# Fitting a helical minibinder to flavodoxin

The target was a flavodoxin from Bacillota, a member of a family of small flavin-carrying electron-transfer proteins.

Target sequence: MRIGIIVHSQTGHTFSVAEKLQEKLSAAGHTVDLERLQTVGEAKLGAKVNFEALPDIGTYDALVFGAPVQAFSLSSVMQVYLGQITAVQGKRVAFLVTQQSPFSWMGGTRALRQFRNANGLRGAVFCGTGLVNWSKAGREQQINDVVKNLSQQLCPK

The binder was a helical miniprotein of 82 residues.

Starting binder: VIYRLSKDEKKEIIEIGRDMLDEADKFIKSGDKEQYEYYREFIDILNDIIESVEGKGSVSEDDYELVRDLAEAYEMDSDEDD

The two are predicted to dock like this:
Amino acid sequence: MRIGIIVHSQTGHTFSVAEKLQEKLSAAGHTVDLERLQTVGEAKLGAKVNFEALPDIGTYDALVFGAPVQAFSLSSVMQVYLGQITAVQGKRVAFLVTQQSPFSWMGGTRALRQFRNANGLRGAVFCGTGLVNWSKAGREQQINDVVKNLSQQLCPK
Amino acid sequence: VIYRLSKDEKKEIIEIGRDMLDEADKFIKSGDKEQYEYYREFIDILNDIIESVEGKGSVSEDDYELVRDLAEAYEMDSDEDD
Repeated sequence: MRIGIIVHSQTGHTFSVAEKLQEKLSAAGHTVDLERLQTVGEAKLGAKVNFEALPDIGTYDALVFGAPVQAFSLSSVMQVYLGQITAVQGKRVAFLVTQQSPFSWMGGTRALRQFRNANGLRGAVFCGTGLVNWSKAGREQQINDVVKNLSQQLCPK
Repeated sequence: VIYRLSKDEKKEIIEIGRDMLDEADKFIKSGDKEQYEYYREFIDILNDIIESVEGKGSVSEDDYELVRDLAEAYEMDSDEDD
């Protein structure tokens, strides 16, 4: 498959998990692009979000969207991005969320729900989710398990 | 826009909200400086919402959606990573 991994990542945590996912999917024989969303201007609370360029997602068979939790919700950059995209009808989609808390109830679960309910993703085929708790001991194993599970959910053998 | 809670919603949100605050207070003492700010912000936002629920019986629609999602996630299992 042609797979696009589209991430918002402020501190690099989400991006590093996405890199591992790219490695796993590429090793399974897929063509995998990893795109980090690029914004223009100040990145402060309440600031308008503008993108330098939007990735062309029309050619992918499957997509993974990744973002951190910010203010106990899906990051505003990712929420704005999902409001601008189209051309996802019939594509497989999966979601990746990273958070600073060991507890999914402090934002991670809400962020995943916001992905699932995004209007820009109407008509897509939901395949699965992954949540990484960045502050949790055993983070390396957690990341490996999340990447394995997302790969299987997006590309069932 | 303001959402006015039913008596059952009010009781539920206050009870679950206080449980979430107690859990966050435990971890704020054990976290490093970066995690402290995350937990402090959580505690501050949740306290403001609970105060509005207790005093007025209402919150903004945005705050209602936030606290509702957090409470549902908390009740399902705070350690589940699906």

The site on the target was made mostly of loops, which presented Phe72, the stretch from Gln100 to Met106, and Ser135. Beside them, a helix carried Thr109, Arg110 and Arg113. All structures and outcomes described here were computed, and none was measured in an experiment. Each trial altered the running best and was compared with it, and substitutions always refer to the binder.

## The helices facing the target's Phe72 and Trp105

The first trial, Ile45→Phe in helix 2, ranked better and became the running best. Both side chains packed on the target's Phe72, which now also met the binder's Leu66 and Leu70 while largely losing Glu41. The larger aromatic side chain probably completed a nonpolar pocket around that ring.

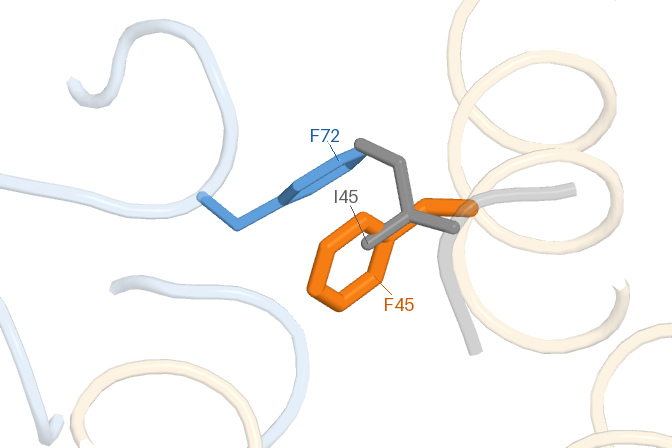
Ile45→Phe beside Phe72, with the old side chain in gray, the new one in orange and the target's residues in blue. Dashes in these pictures mark polar contacts in a single prediction; the discussion ignores those that don't recur across predictions.

Leu70→Ser, in helix 3, ranked far worse. Leucine had lain against the target's Phe72 and Met106, whereas the serine variant could not be docked with confidence. A small polar group presumably left these greasy side chains poorly covered.

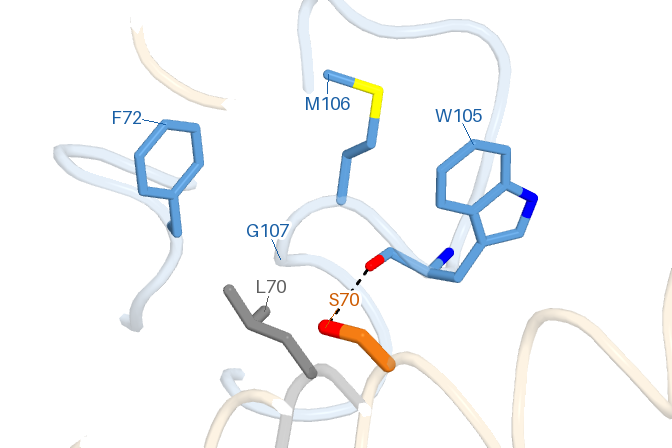
Leu70→Ser with the target's Phe72, Trp105, Met106 and Gly107.

One turn along, Ala73→Leu also ranked far worse. Alanine had fitted against the target's Trp105 and Thr109, and with leucine no reliable binding arrangement emerged. The helix likely passed too close to the target here to admit a larger side chain.

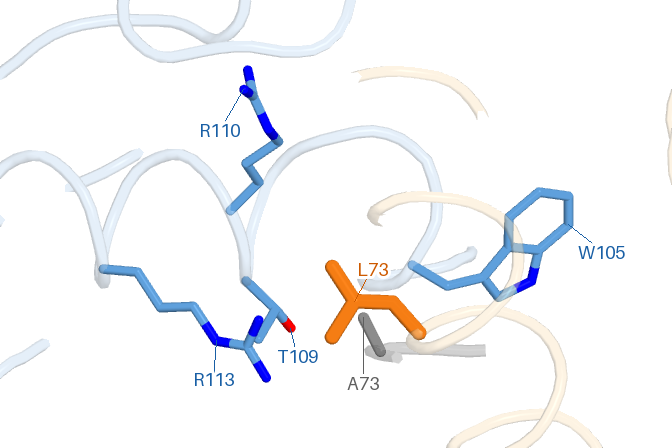
Ala73→Leu with the target's Trp105, Thr109, Arg110 and Arg113.

With Leu66→Phe in helix 3, the design ranked far worse. The ring kept leucine's partners on the target, Phe72 and Arg110, but the binder's Leu70 lost touch with Phe72. Extra bulk may have crowded the pocket and displaced this neighbour.

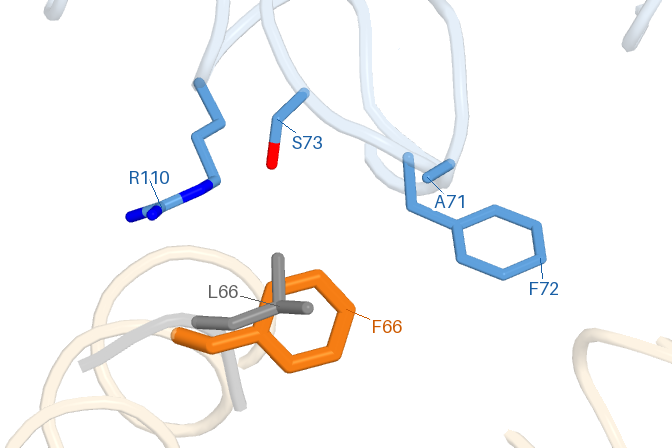
Leu66→Phe with the target's Ala71, Phe72, Ser73 and Arg110.

The next trial combined Phe27→Leu/Glu41→Arg/Phe42→Glu/Tyr74→Trp and ranked far worse. Leu27 reached more of the target's loop, Arg41 made no lasting contact, and Trp74 stayed on the target's Trp105. Position 42 had spanned the target's Phe72, Trp105 and Met106, but glutamate kept only Phe72, and the binder's Tyr38 lost its hydrogen bond to the Met106 backbone. A charge in this nonpolar patch was a plausible cause, though it was never tested alone.

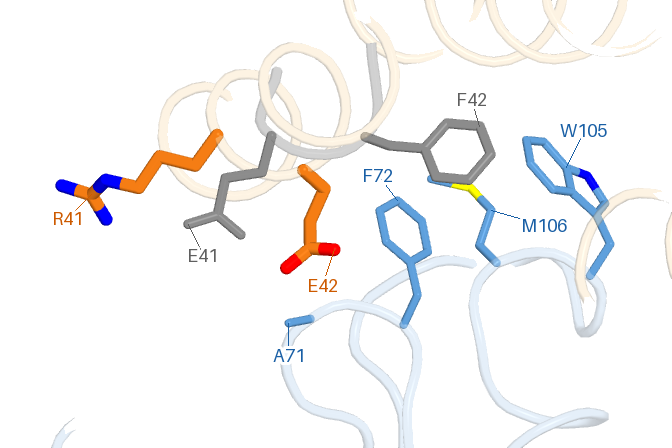
Phe42→Glu and Glu41→Arg with the target's Ala71, Phe72, Trp105 and Met106.

Met20→Phe, in helix 1, ranked far worse too. Either residue touched the target's Trp105, but with phenylalanine the binder's Gln35 stopped packing on Ser135, and Tyr38 lost Phe72 and its backbone hydrogen bond. A rigid ring may have shifted the binder where flexible methionine could adapt.

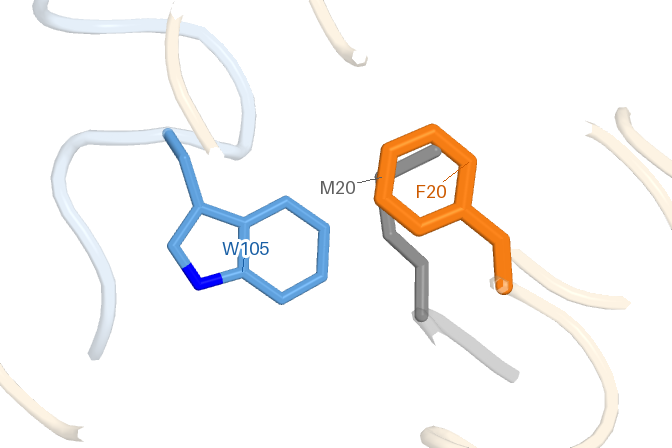
Met20→Phe beside the target's Trp105.

## Around the target's Gln100–Met106 loop

Reversing a charge in helix 3 with Asp77→Lys left the ranking about the same, and the running best was retained. Both side chains rested against the target's Trp105, suggesting that the sign of the charge mattered little there.

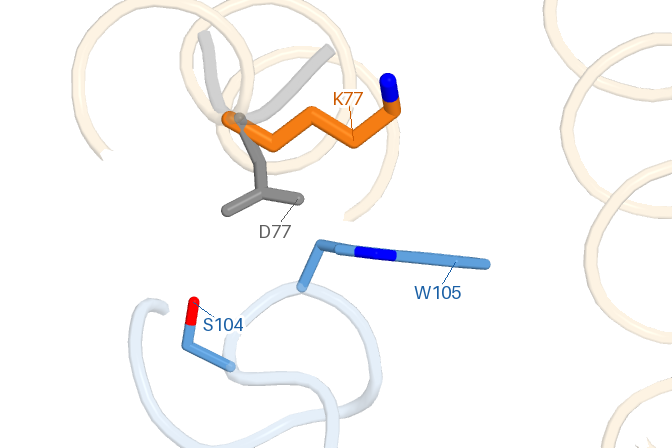
Asp77→Lys with the target's Ser104 and Trp105.

Tyr39→Ala, in helix 2, also ranked about level and was not kept. Position 39 lost its contact with the target's Met106, and neighbouring Tyr38 lost Phe72 and Met106, including the hydrogen bond. Meanwhile, the binder's Gln35 gained a hydrogen bond to the Ser135 backbone, and Glu41 met Phe72. These gains may have offset the losses, so a missing Tyr38 hydrogen bond did not by itself explain a poor ranking.

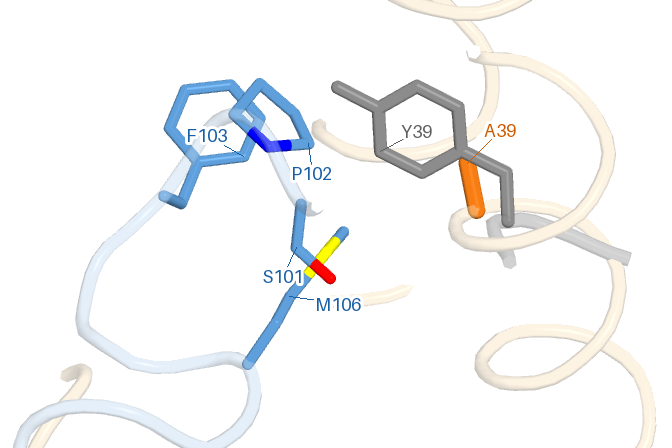
Tyr39→Ala with the target's Ser101, Pro102, Phe103 and Met106.

Phe27→Val, in helix 1, ranked worse. Valine still touched the target's Phe103, and the binder's Gln35 gained a hydrogen bond to Ser135, so the contacts offered no clear explanation. The short side chain may have covered Phe103 less fully.

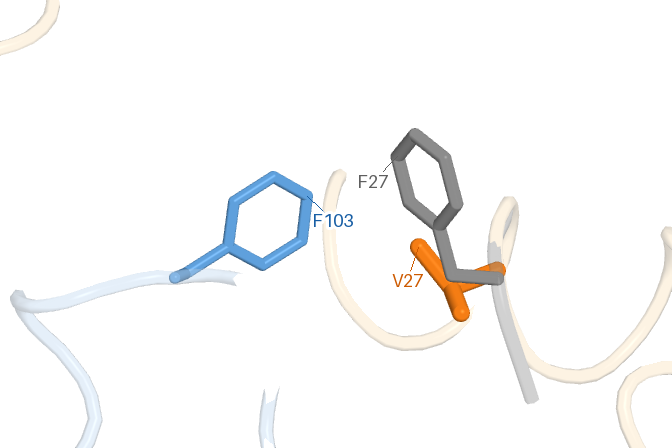
Phe27→Val beside the target's Phe103.

Together, Phe27→Met/Tyr38→His/Glu41→Tyr/Glu65→Asp ranked worse. Met27 kept the target's Phe103, Tyr41 packed on Phe72, and position 65 still only grazed Arg110. Tyr38 had reached Phe72, Gln100, Ser101 and Met106, whereas histidine retained just Gln100, and the binder's Leu66 also left Phe72. The reduced coverage could have mattered, but no single substitution could be blamed.

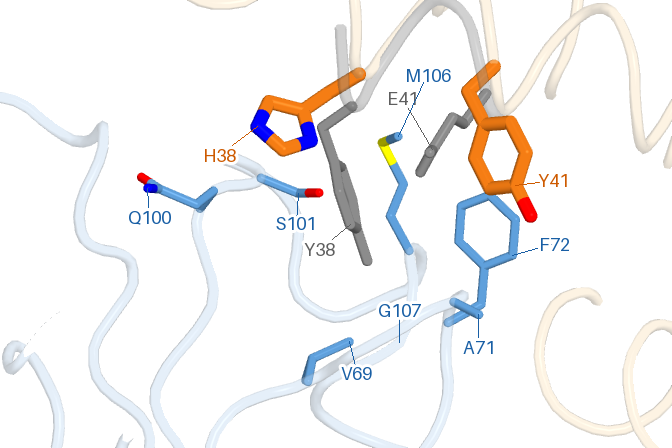
Tyr38→His and Glu41→Tyr with target residues including Phe72, Gln100, Ser101 and Met106.

On its own, Phe27→Leu ranked better and joined Phe45 in the running best. Phenylalanine had touched only the target's Phe103, while leucine also reached Pro102 and Met106. The binder's Gln35 took over from Tyr38 against Gln100. Leucine seemed to nestle into the loop more closely than the flat ring, with more reach than valine. Its benefit had been hidden in the earlier combination.

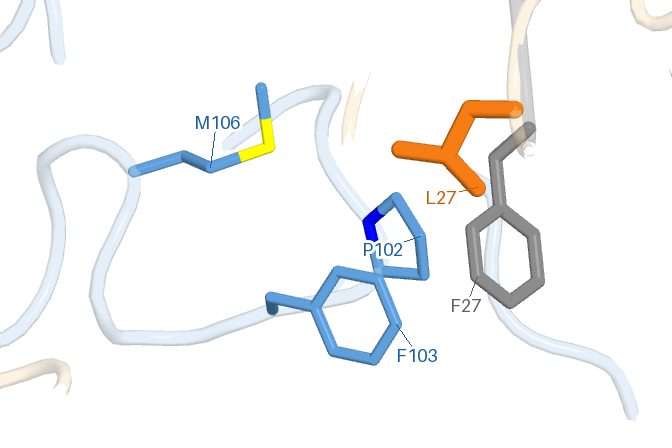
Phe27→Leu with the target's Pro102, Phe103 and Met106.

Shortening a helix 3 side chain with Leu70→Val gave a design that ranked worse. The contact moved from the target's Phe72 to Trp105, while the binder's Leu27 lost Pro102 and Met106, and Gln35 lost Gln100. Alongside the serine result, this suggested that position 70 needed leucine's reach as well as its nonpolar character.

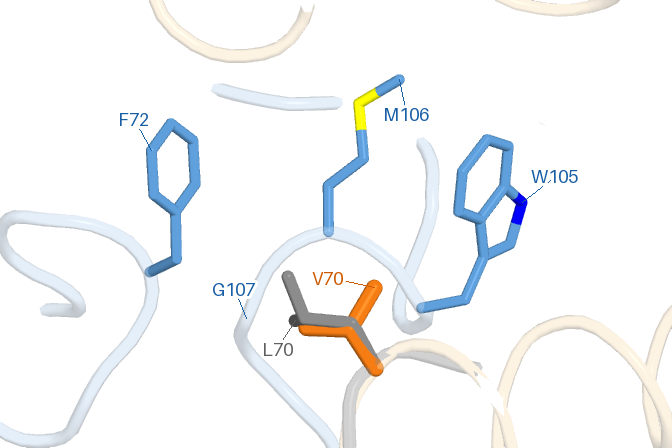
Leu70→Val with the target's Phe72, Trp105, Met106 and Gly107.

Leu27→His/Ser30→Thr/Tyr39→Ser/Leu66→Ile ranked far better, and the whole set entered the running best. Locally, contacts shrank: His27 kept only the target's Phe103, Ser39 merely brushed Pro102 and Met106, and Ile66 held Arg110 but left Phe72. Position 30, in a loop, remained without a steady partner. The gains lay elsewhere, as the binder's Asp32 hydrogen-bonded to Ser135, Glu34 packed on Gln100, and Gln35 met Ser101. The start of helix 2 may have settled closer to the target, though the credit could not be divided among the substitutions.

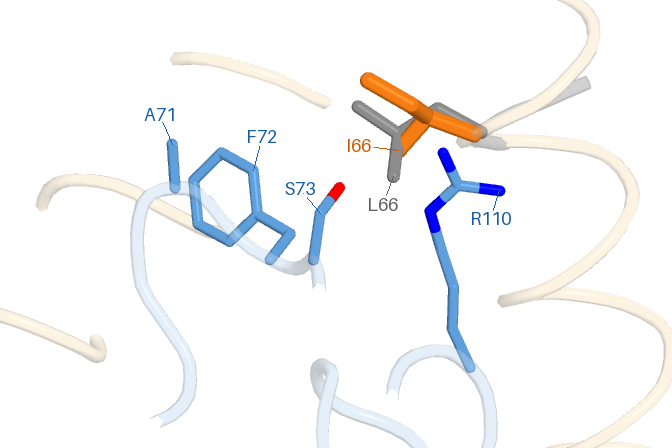
Leu66→Ile with the target's Ala71, Phe72, Ser73 and Arg110.

## The target's arginine helix and the interface edges

Asp69→Phe, in helix 3, ranked far worse. Aspartate had formed salt bridges with the target's Arg110 and Arg113. Phenylalanine packed on both and on Thr109 but could not pair with their charges, which was the likely cost. The binder's Ile66 also lost Arg110, and Asp32 lost its hydrogen bond to Ser135.

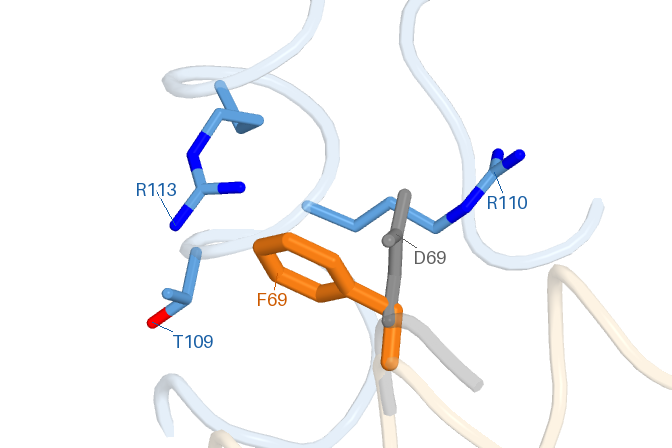
Asp69→Phe with the target's Thr109, Arg110 and Arg113.

The combination Glu34→His/Phe45→Ile/Glu65→Trp/Leu70→Ile ranked far worse as well, and its placement on the target was uncertain. Beforehand, Glu34 had touched the target's Gln100, Glu65 had skimmed Arg110, and Phe45 and Leu70 had both met Phe72. Undoing the first trial's gain while reshaping position 70 may have spoiled that pocket, although the individual effects were not separated.

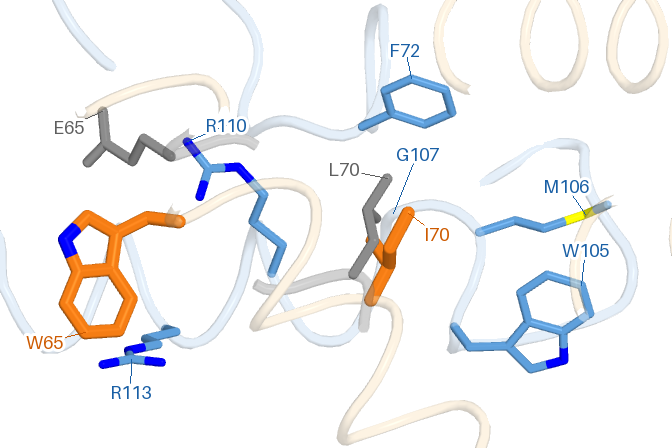
Leu70→Ile and Glu65→Trp with target residues including Phe72, Met106, Arg110 and Arg113.

Near the start of helix 2, Gln35→Ser ranked worse. Glutamine had packed on the target's Ser101, Pro102 and Ser135, while serine made only glancing contacts in that area. The hydrogen bond from the binder's Asp32 to Ser135 disappeared too. Glutamine's length probably helped hold this polar edge together.

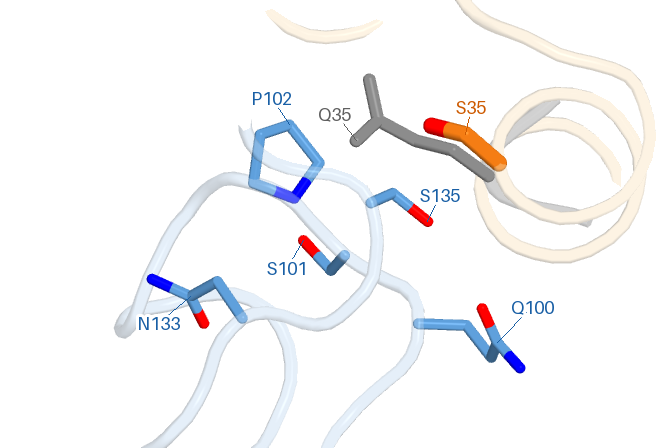
Gln35→Ser with the target's Gln100, Ser101, Pro102, Asn133 and Ser135.

With Phe42→Tyr/Phe45→Gly/Asp69→Asn/Leu70→Phe, the design ranked far worse, and no trustworthy complex was predicted. The original residues had enclosed the target's Phe72, covered Trp105 and Met106, and paired with both arginines. Adding a hydroxyl, removing a ring, neutralising a charge and enlarging a leucine could each have contributed.

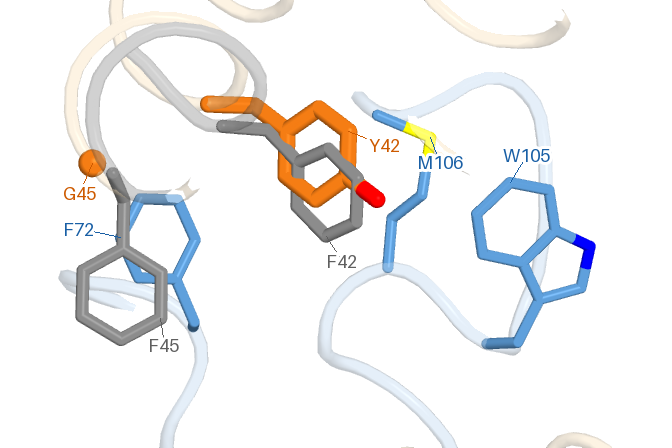
Phe42→Tyr and Phe45→Gly, laid onto the earlier design's pose, with the target's Phe72, Trp105 and Met106.

Glu41→Arg, in helix 2, ranked about the same and was not adopted. Glutamate had leaned on the target's Phe72, and arginine only just reached it. The position appeared peripheral, making this substitution a less likely cause of the poor result when it had accompanied Phe42→Glu.

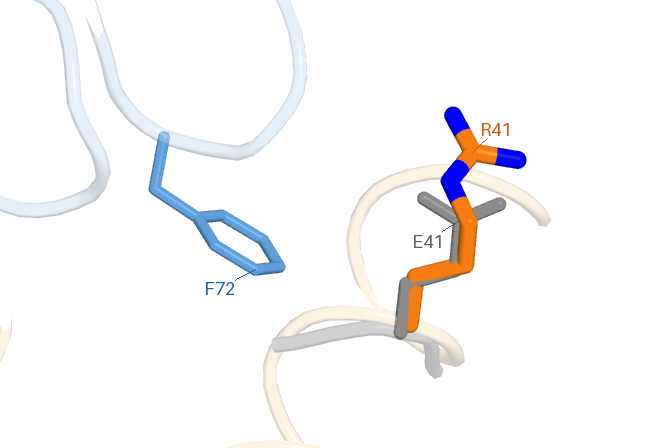
Glu41→Arg beside the target's Phe72.

## What this target wants from a binder

The best design overall carried Phe27→His/Ser30→Thr/Tyr39→Ser/Ile45→Phe/Leu66→Ile. It ranked far better than the start, and its interface was predicted with confidence.

Final binder: VIYRLSKDEKKEIIEIGRDMLDEADKHIKTGDKEQYEYSREFIDFLNDIIESVEGKGSVSEDDYEIVRDLAEAYEMDSDEDD

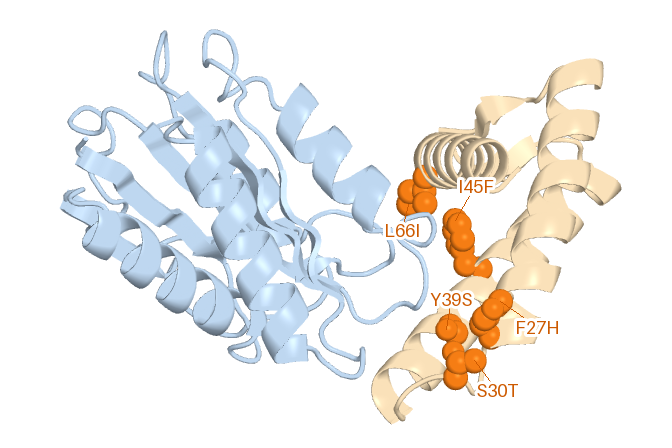
The whole final complex, with the target in pale blue, the binder in pale orange and side chains that differ from the start as orange spheres.

The predictions favored a closely fitted nonpolar centre against the target's Phe72, Trp105 and Met106. On the binder, this meant phenylalanine at 45, leucine at 70, flexible methionine at 20 and small alanine at 73. Phe42 and Tyr38 also spanned this centre, although they were changed only in combinations.

Around it, the predictions favored aspartate at binder position 69, joined by Glu72 in pairing with the target's arginine patch, and a long polar Gln35 near the target's Ser101 and Ser135. Against the target's Phe103, leucine at 27 outranked phenylalanine, while valine fell behind it. His27 and Ile66 were supported only as part of a group. Positions 39, 41 and 77 tolerated the single substitutions tried.

The changes to avoid, by these predictions, were added bulk at 20, 66 or 73, shorter side chains at 35 or 70, and an uncharged ring in place of Asp69.